Student: The target is the lumazine-binding protein from Pseudonocardia.

Target sequence: MLPRLVRLAAPVLALGLLAGCSGGGGGDAPPAPDASAQARDAVTATFTAYSQALLRRDFTTACLSLTDDAKKALVADLNQRNIPAQTCEQSYAALYATDAATALDEQGRTITVTDVKVDGASASLTYSGSVKGKQLTQTLRAVQVAGGWQIAPGA

Starting binder: SIFIFFILFFLFLDDYLDENGELDPEKAEIIELPDGDIDIIDGAKKITKKDIEDNDVTFDANKGIFTFDKDGKKYLVKLKRR

In silico complex, binder last:
Amino acid sequence: MLPRLVRLAAPVLALGLLAGCSGGGGGDAPPAPDASAQARDAVTATFTAYSQALLRRDFTTACLSLTDDAKKALVADLNQRNIPAQTCEQSYAALYATDAATALDEQGRTITVTDVKVDGASASLTYSGSVKGKQLTQTLRAVQVAGGWQIAPGA
Amino acid sequence: SIFIFFILFFLFLDDYLDENGELDPEKAEIIELPDGDIDIIDGAKKITKKDIEDNDVTFDANKGIFTFDKDGKKYLVKLKRR
Repeated sequence: MLPRLVRLAAPVLALGLLAGCSGGGGGDAPPAPDASAQARDAVTATFTAYSQALLRRDFTTACLSLTDDAKKALVADLNQRNIPAQTCEQSYAALYATDAATALDEQGRTITVTDVKVDGASASLTYSGSVKGKQLTQTLRAVQVAGGWQIAPGA
Repeated sequence: SIFIFFILFFLFLDDYLDENGELDPEKAEIIELPDGDIDIIDGAKKITKKDIEDNDVTFDANKGIFTFDKDGKKYLVKLKRR
């Protein structure tokens, strides 16, 4: 039992961020970030925010991560399967009201991003996760828009 | 149409099967990778629901292609657009 593990982490983090000079310690400038790595991280962050929003049933946030065409494709796909919806948010609400929700949550809890490739304003992201105890791997497409990246529909 | 996300394909897999629980040739086409030891296996090779469910699967949503490994062979399946 380690009762001293509770100490003091939060105040140090807040002071470090608010000081604004901790990153510039002395006369050394930090290395310039790699633009490709920054883009890969941004695509990953978009996907992660999207997948975590679905786990929370925050369909507004999840749908903000999709292009308009991806939202339309989602609505169309669900209507073809007799899950009526008019919007992206309604589509996810309807989908997660079915018994599919258990498998979707299992995938969301087990997601691993295994590759991200960026080519200008386009990117691909490969991820895997468990669905009904079985590993599934998928590659999706993202596009850069004003304000960041969005998940695009399949071709 | 092709699903945006493979999990929707997997959850709605029955829509891609024929009356015998096998992939419907109007909706999917079996393609084996050429770099495998491709002996043309004469006779119909059928992909069942169980074959897909029992194996690890990779899906490329942009190409509408999924793959799985069964018995040391890599199966490549093209989903048809209709």

Tutor: The structures and outcomes we discuss are all computed predictions, not measurements.

Student: Does the binder mutant I4F/I7G retain less affinity than the starting design?

Tutor: No, it is predicted to hold more, and becomes the working design. Both substitutions sit in the binder's opening loop. I4 rests on target L74, whereas F4 only grazes target Y127, Q138 and L140. G7 trades isoleucine's packing against target L104, Q107 and V131 for a backbone hydrogen bond to Q107. The pose shifts, taking binder F6 from target L136 and Q138 to Y50 and L54. Glycine's flexibility may allow this reseating, though neither substitution is isolated.

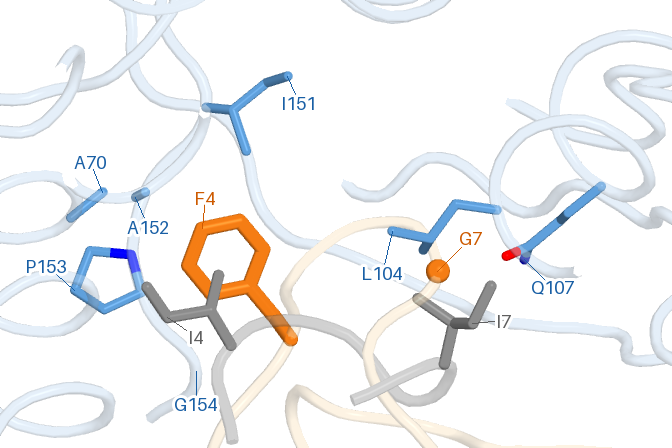
I4F/I7G near target A70, L104, Q107 and I151, with old side chains gray, new ones orange and target residues blue. The close-ups each come from a single predicted structure, whose polar contacts are dashed; only those that persist from model to model count as bonds in the text.

Student: Does binding survive F6A/D54F intact?

Tutor: No, predicted binding weakens greatly, so we keep neither. Binder F6 nestles among target residues including F47, Y50, L54, I111 and Y127, while D54, in the binder's second helix, makes a backbone hydrogen bond to target K134. Alanine probably leaves that hydrophobic pocket empty, but the mutant has no reliable pose to confirm it.

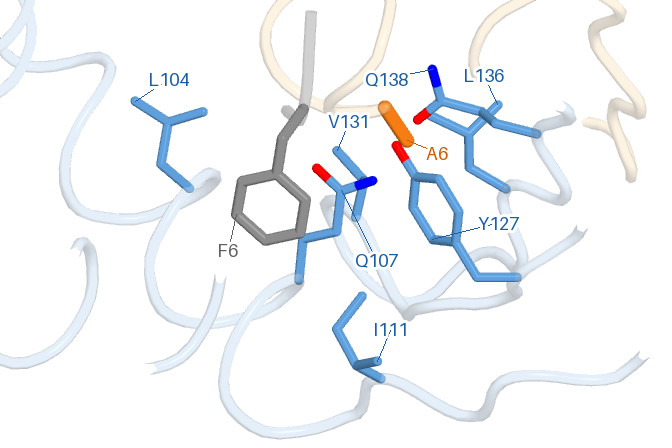
F6A laid onto the earlier pose, near target Q107, I111 and Y127.

Student: Is binding impaired by D14Q?

Tutor: No, it's predicted to be roughly preserved. D14, in the binder's first helix, has no stable partner here, and glutamine merely brushes target R81. The charge seems dispensable in this setting, but without a gain, D14 stays.

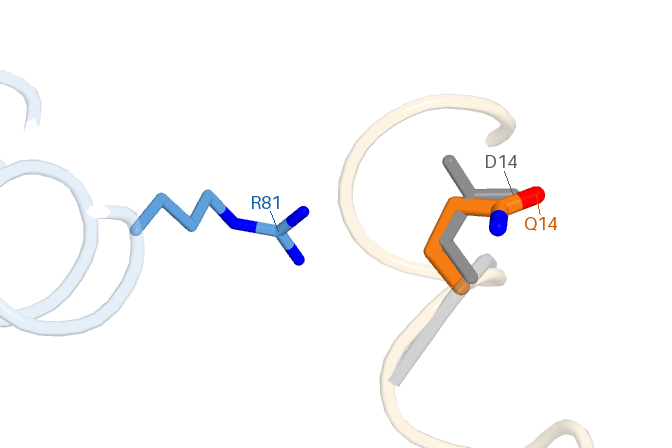
D14Q beside target R81.

Student: Does F4I/F10V/N62E improve complementarity at the interface?

Tutor: No, modelled binding worsens, and the working design stands. Binder position 4 loses its light contacts. In the first helix, F10 lies against target V131, while the smaller valine only skims target K132. Binder loop position 62 moves from target R141 to A155, and binder L11 loses target R81. Reduced hydrophobic packing is a plausible cause, but the blame can't be divided.

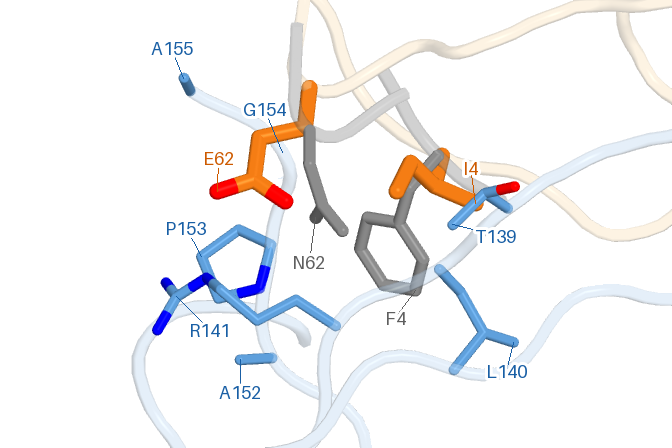
N62E and F4I near target T139, L140, R141 and A155.

Student: Does G7I/D56A retain less affinity than the working design?

Tutor: Yes, it is predicted to retain less, so we drop it. Binder I7 returns to target L104 and V131, sacrificing the bond to Q107, and binder F6 slips from target Y50 and L54 back to L136 and Q138. That reversal suggests bulk at position 7 obstructs the better seating. However, the binder's D56A also removes a loop hydrogen bond to the backbone of target Q135.

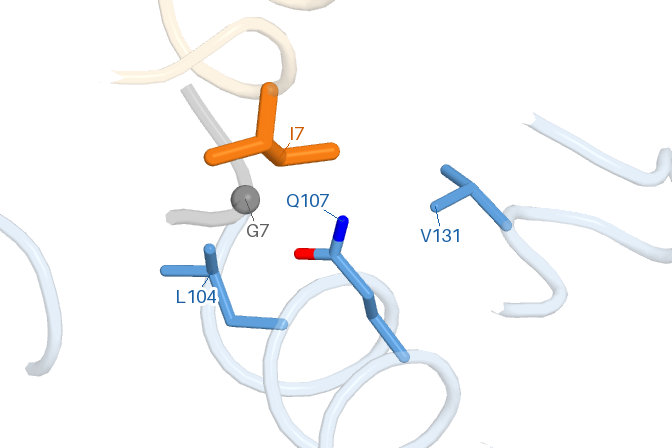
G7I beside target L104, Q107 and V131.

Student: Does binding come through G7Q/F9K intact?

Tutor: No, it weakens sharply in the prediction, and both are discarded. No trustworthy pose emerges. Glutamine may crowd the spot where binder G7 bonds to target Q107, while lysine puts a charge where F9, in the binder's first helix, covers hydrophobic target L136.

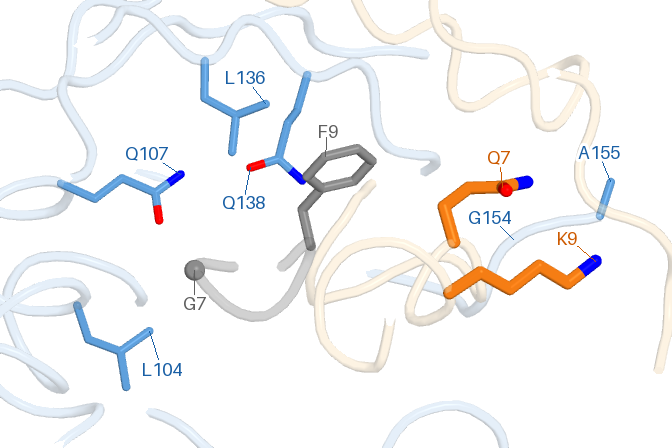
G7Q/F9K laid onto the earlier pose, near target L104, Q107 and L136.

Student: Is binding impaired by E53K/V57I?

Tutor: Yes, predicted binding is impaired, so neither stays. E53, in the binder's second helix, forms a salt bridge with target K132. Lysine can't, and only grazes target K134. In the binder's second strand, I57 keeps valine's backbone bonds to target Q135 and T137 and its contact with L136. Charge reversal is therefore the likelier cause, although binder L11 also loses its hold on target R81.

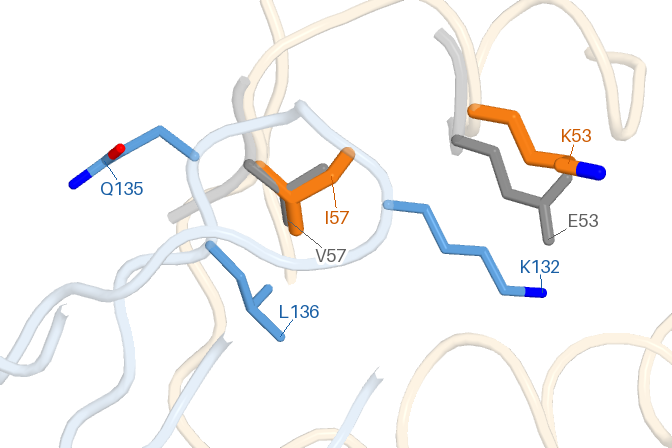
E53K/V57I near target K132, Q135 and L136.

Student: Does F6L/L8A/F59H improve the fit to the target?

Tutor: Yes, computed binding improves, and all three enter the working design. Binder L6 keeps nearly all of phenylalanine's pocket contacts, so a ring appears unnecessary there. In the first helix, A8 gives up leucine's contact with target L95 and just brushes L104. In the second strand, H59 retains the backbone pairing with target T137 and T139, and its polar ring can hydrogen-bond where phenylalanine simply leans, at target Q138. Binder F5 also gains target Y50. The credit belongs to the set.

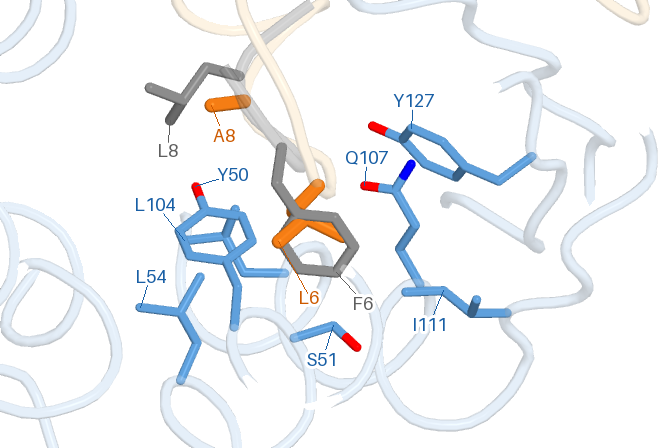
F6L/L8A near target Y50, L54, L104, I111 and Y127.

Student: Does the binder mutant F3I/D56W/R81Q retain less affinity?

Tutor: Yes, far less is predicted, and we set it aside. All three are binder loop positions. In the working design, F3 contacts target A70 and P153, D56 bonds to target Q135, and the binder's own R81 hardly reaches target A155. Losing the ring or aspartate's hydrogen bond could matter, but without a dependable pose the cause stays open.

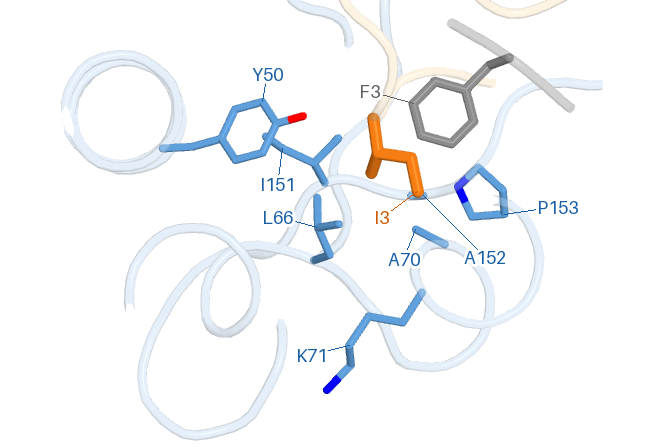
F3I laid onto the earlier pose, near target L66, A70 and P153.

Student: Does binding survive I2S intact?

Tutor: Yes, and it is predicted to improve, so S2 is carried forward. Near the binder's N-terminus, I2 presses against target D77, while serine only lightly meets target A73 and D77. A small polar group may suit that acidic neighbour better than a greasy one, though the contacts alone don't explain the gain.

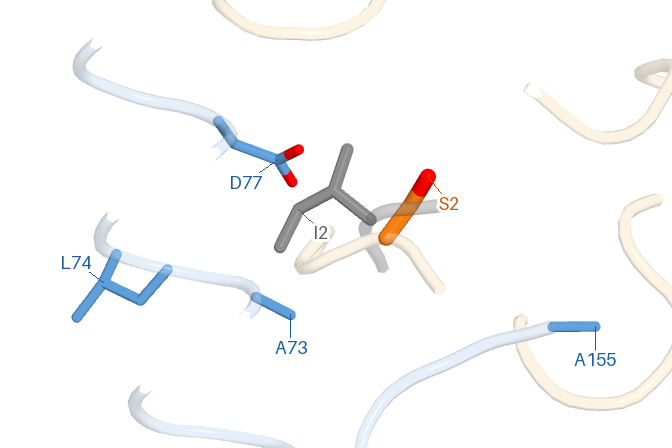
I2S near target A73, L74 and D77.

Student: Is binding impaired by L11Y/I38E?

Tutor: Not at all; predicted binding is enhanced, and both join the working design. In the binder's first helix, L11 leans on target R81. Tyrosine also reaches target L78, L95 and A100, and makes a backbone hydrogen bond to R81. Binder loop position 38 has no lasting contact before or after. The larger ring covering a hydrophobic patch is the natural explanation, but it isn't tested alone.

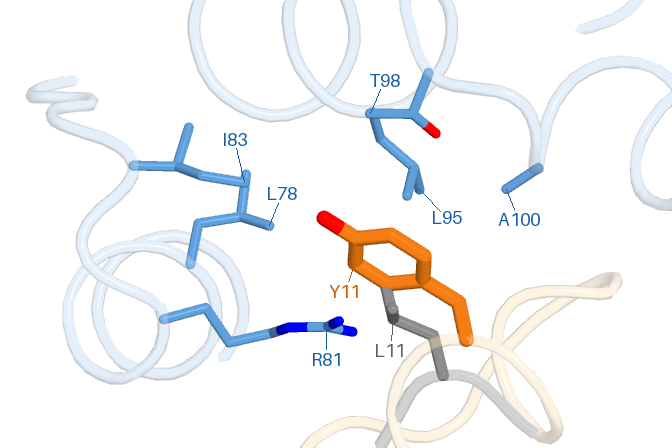
L11Y among target L78, R81, L95 and A100.

Student: Does S2A/F12S improve complementarity?

Tutor: No, modelled binding worsens, so S2 and F12 remain. Binder A2 gains a backbone hydrogen bond to target D77. But F12, in the binder's first helix, spreads over target D77, L78 and R81, and serine keeps only a faint touch on R81. The lost packing probably outweighs the new bond.

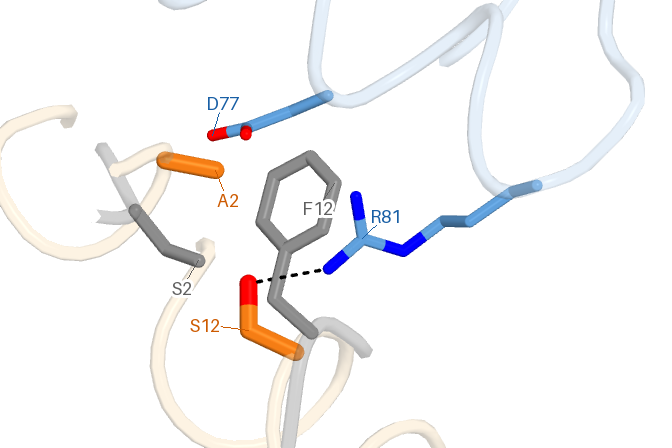
S2A/F12S near target D77 and R81, with the old binder laid onto the new pose.

Student: Does D15Y/H59R hold less affinity than the working design?

Tutor: Yes, much less by prediction, and neither is kept. In the binder's first helix, Y15 still lies against target R81 but lacks aspartate's salt bridge. Binder R59 has no stable contact, losing histidine's bonds to target T137, Q138 and T139. Binder F3 and L6 lose contacts too. Even backbone pairing, it seems, depends on side chains that fit.

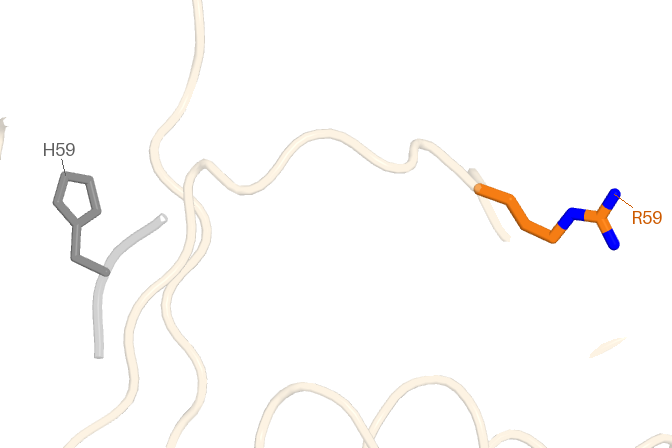
H59R, with the old binder laid onto the new pose and no target residue close enough to draw.

Student: Does binding survive I31Y/A61Q intact?

Tutor: Yes, it is predicted to stay about level, so the working design is unchanged. Position 31, in the binder's first strand, makes no steady contact either way. In the binder loop, Q61 keeps alanine's backbone bonds to target T139 and A155 and adds contact with G154. Elsewhere, binder S1 and F3 gain contacts while L6 loses some, perhaps cancelling out.

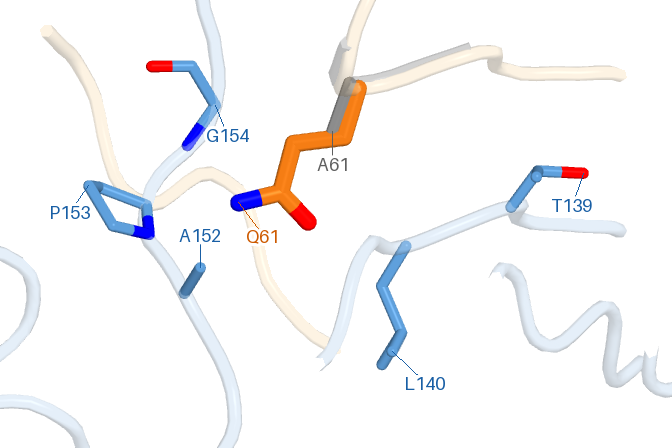
A61Q near target T139, L140 and G154.

Student: Is binding impaired by F5W/F9R?

Tutor: Yes, severely in the prediction, so both phenylalanines stay. Binder F5 sits against target Y50, L140 and I151, whereas the bulkier tryptophan lands on target L136 and Q138. Binder R9 leaves target L136 for A73, G154 and a salt bridge with D77. The pose shifts, and binder F3 and L6 lose contacts. The new pairings apparently can't repay the displaced hydrophobic packing.

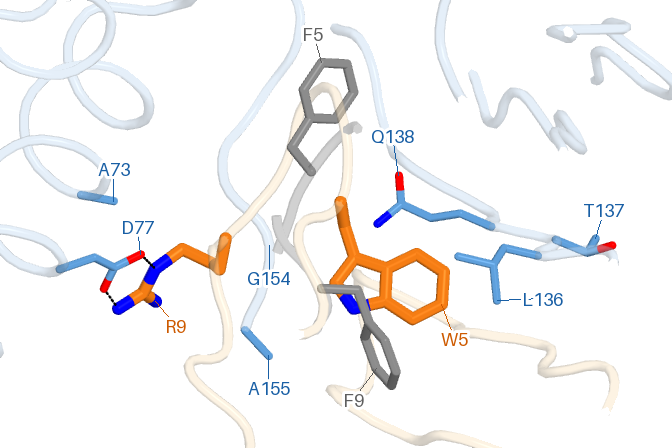
F5W/F9R near target A73, D77, L136 and Q138.

Student: Does L6F/A8L/D56L make the interface more complementary?

Tutor: No, computed binding becomes far worse, and we keep none. Binder F6 still occupies the pocket and L8 regains target L95, but L56 trades the hydrogen bond to target Q135 for contact with L136. The pose shifts, and binder F9 loses that same L136. Since F6 and L8 both belong to earlier working designs, D56L is suspect, though undoing L6 and A8 may cost something too.

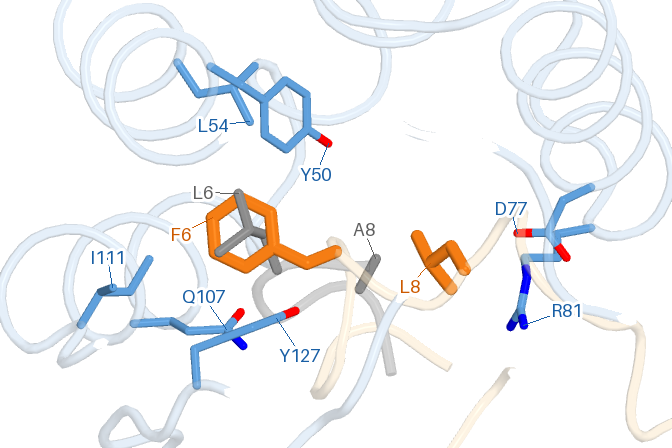
L6F/A8L near target Y50, L54, I111 and Y127.

Student: Does A61Q alone retain less affinity?

Tutor: No, predicted affinity is about the same, and A61 stays. Glutamine again preserves the backbone bonds to target T139 and A155 and reaches G154. This binder position seems to contribute mainly through its backbone.

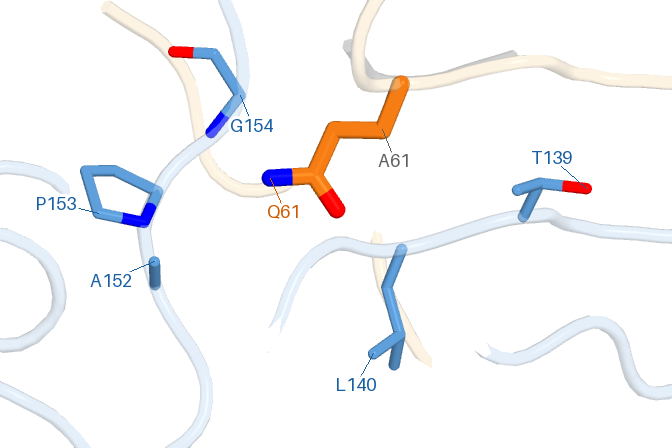
A61Q beside target T139, P153 and G154.

Student: Which design is best overall?

Tutor: The one carrying I2S/I4F/F6L/I7G/L8A/L11Y/I38E/F59H, which is predicted to bind far better than the start, with a confidently modelled interface.

Final binder: SSFFFLGAFFYFLDDYLDENGELDPEKAEIIELPDGDEDIIDGAKKITKKDIEDNDVTHDANKGIFTFDKDGKKYLVKLKRR

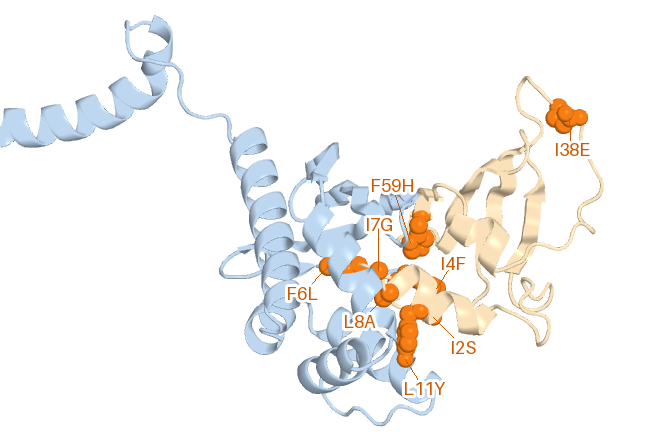
The final complex, with the target pale blue, the binder pale orange and side chains that differ from the start as orange spheres.

Student: What does this target want from a binder?

Tutor: The predictions favor a hydrophobic opening loop: binder F3 on target L74, F5 on target Y50, L140 and I151, and L6 in the target pocket lined by F47, Y50, L54, I111 and Y127. Glycine at position 7 appears to let that loop settle.

In the binder's first helix they favor aromatics: F9 on target L136, F10 on target V131, and Y11 and F12 around target L78 and R81. They also favor acids opposite the target's positive charges, with binder D15 facing R81 and binder E53 facing K132. Binder V57, H59 and A61 pair their backbones with the target strand from Q135 to T139, supported by hydrogen bonds from binder D56 and H59.

Most losses come from combined substitutions, so the warnings are tentative. In the binder, the predictions argue against shrinking positions 6, 10 or 12 too far, enlarging 5 or 7, putting positive charge at 9, 53 or 59, and replacing the aspartates at 15 or 56.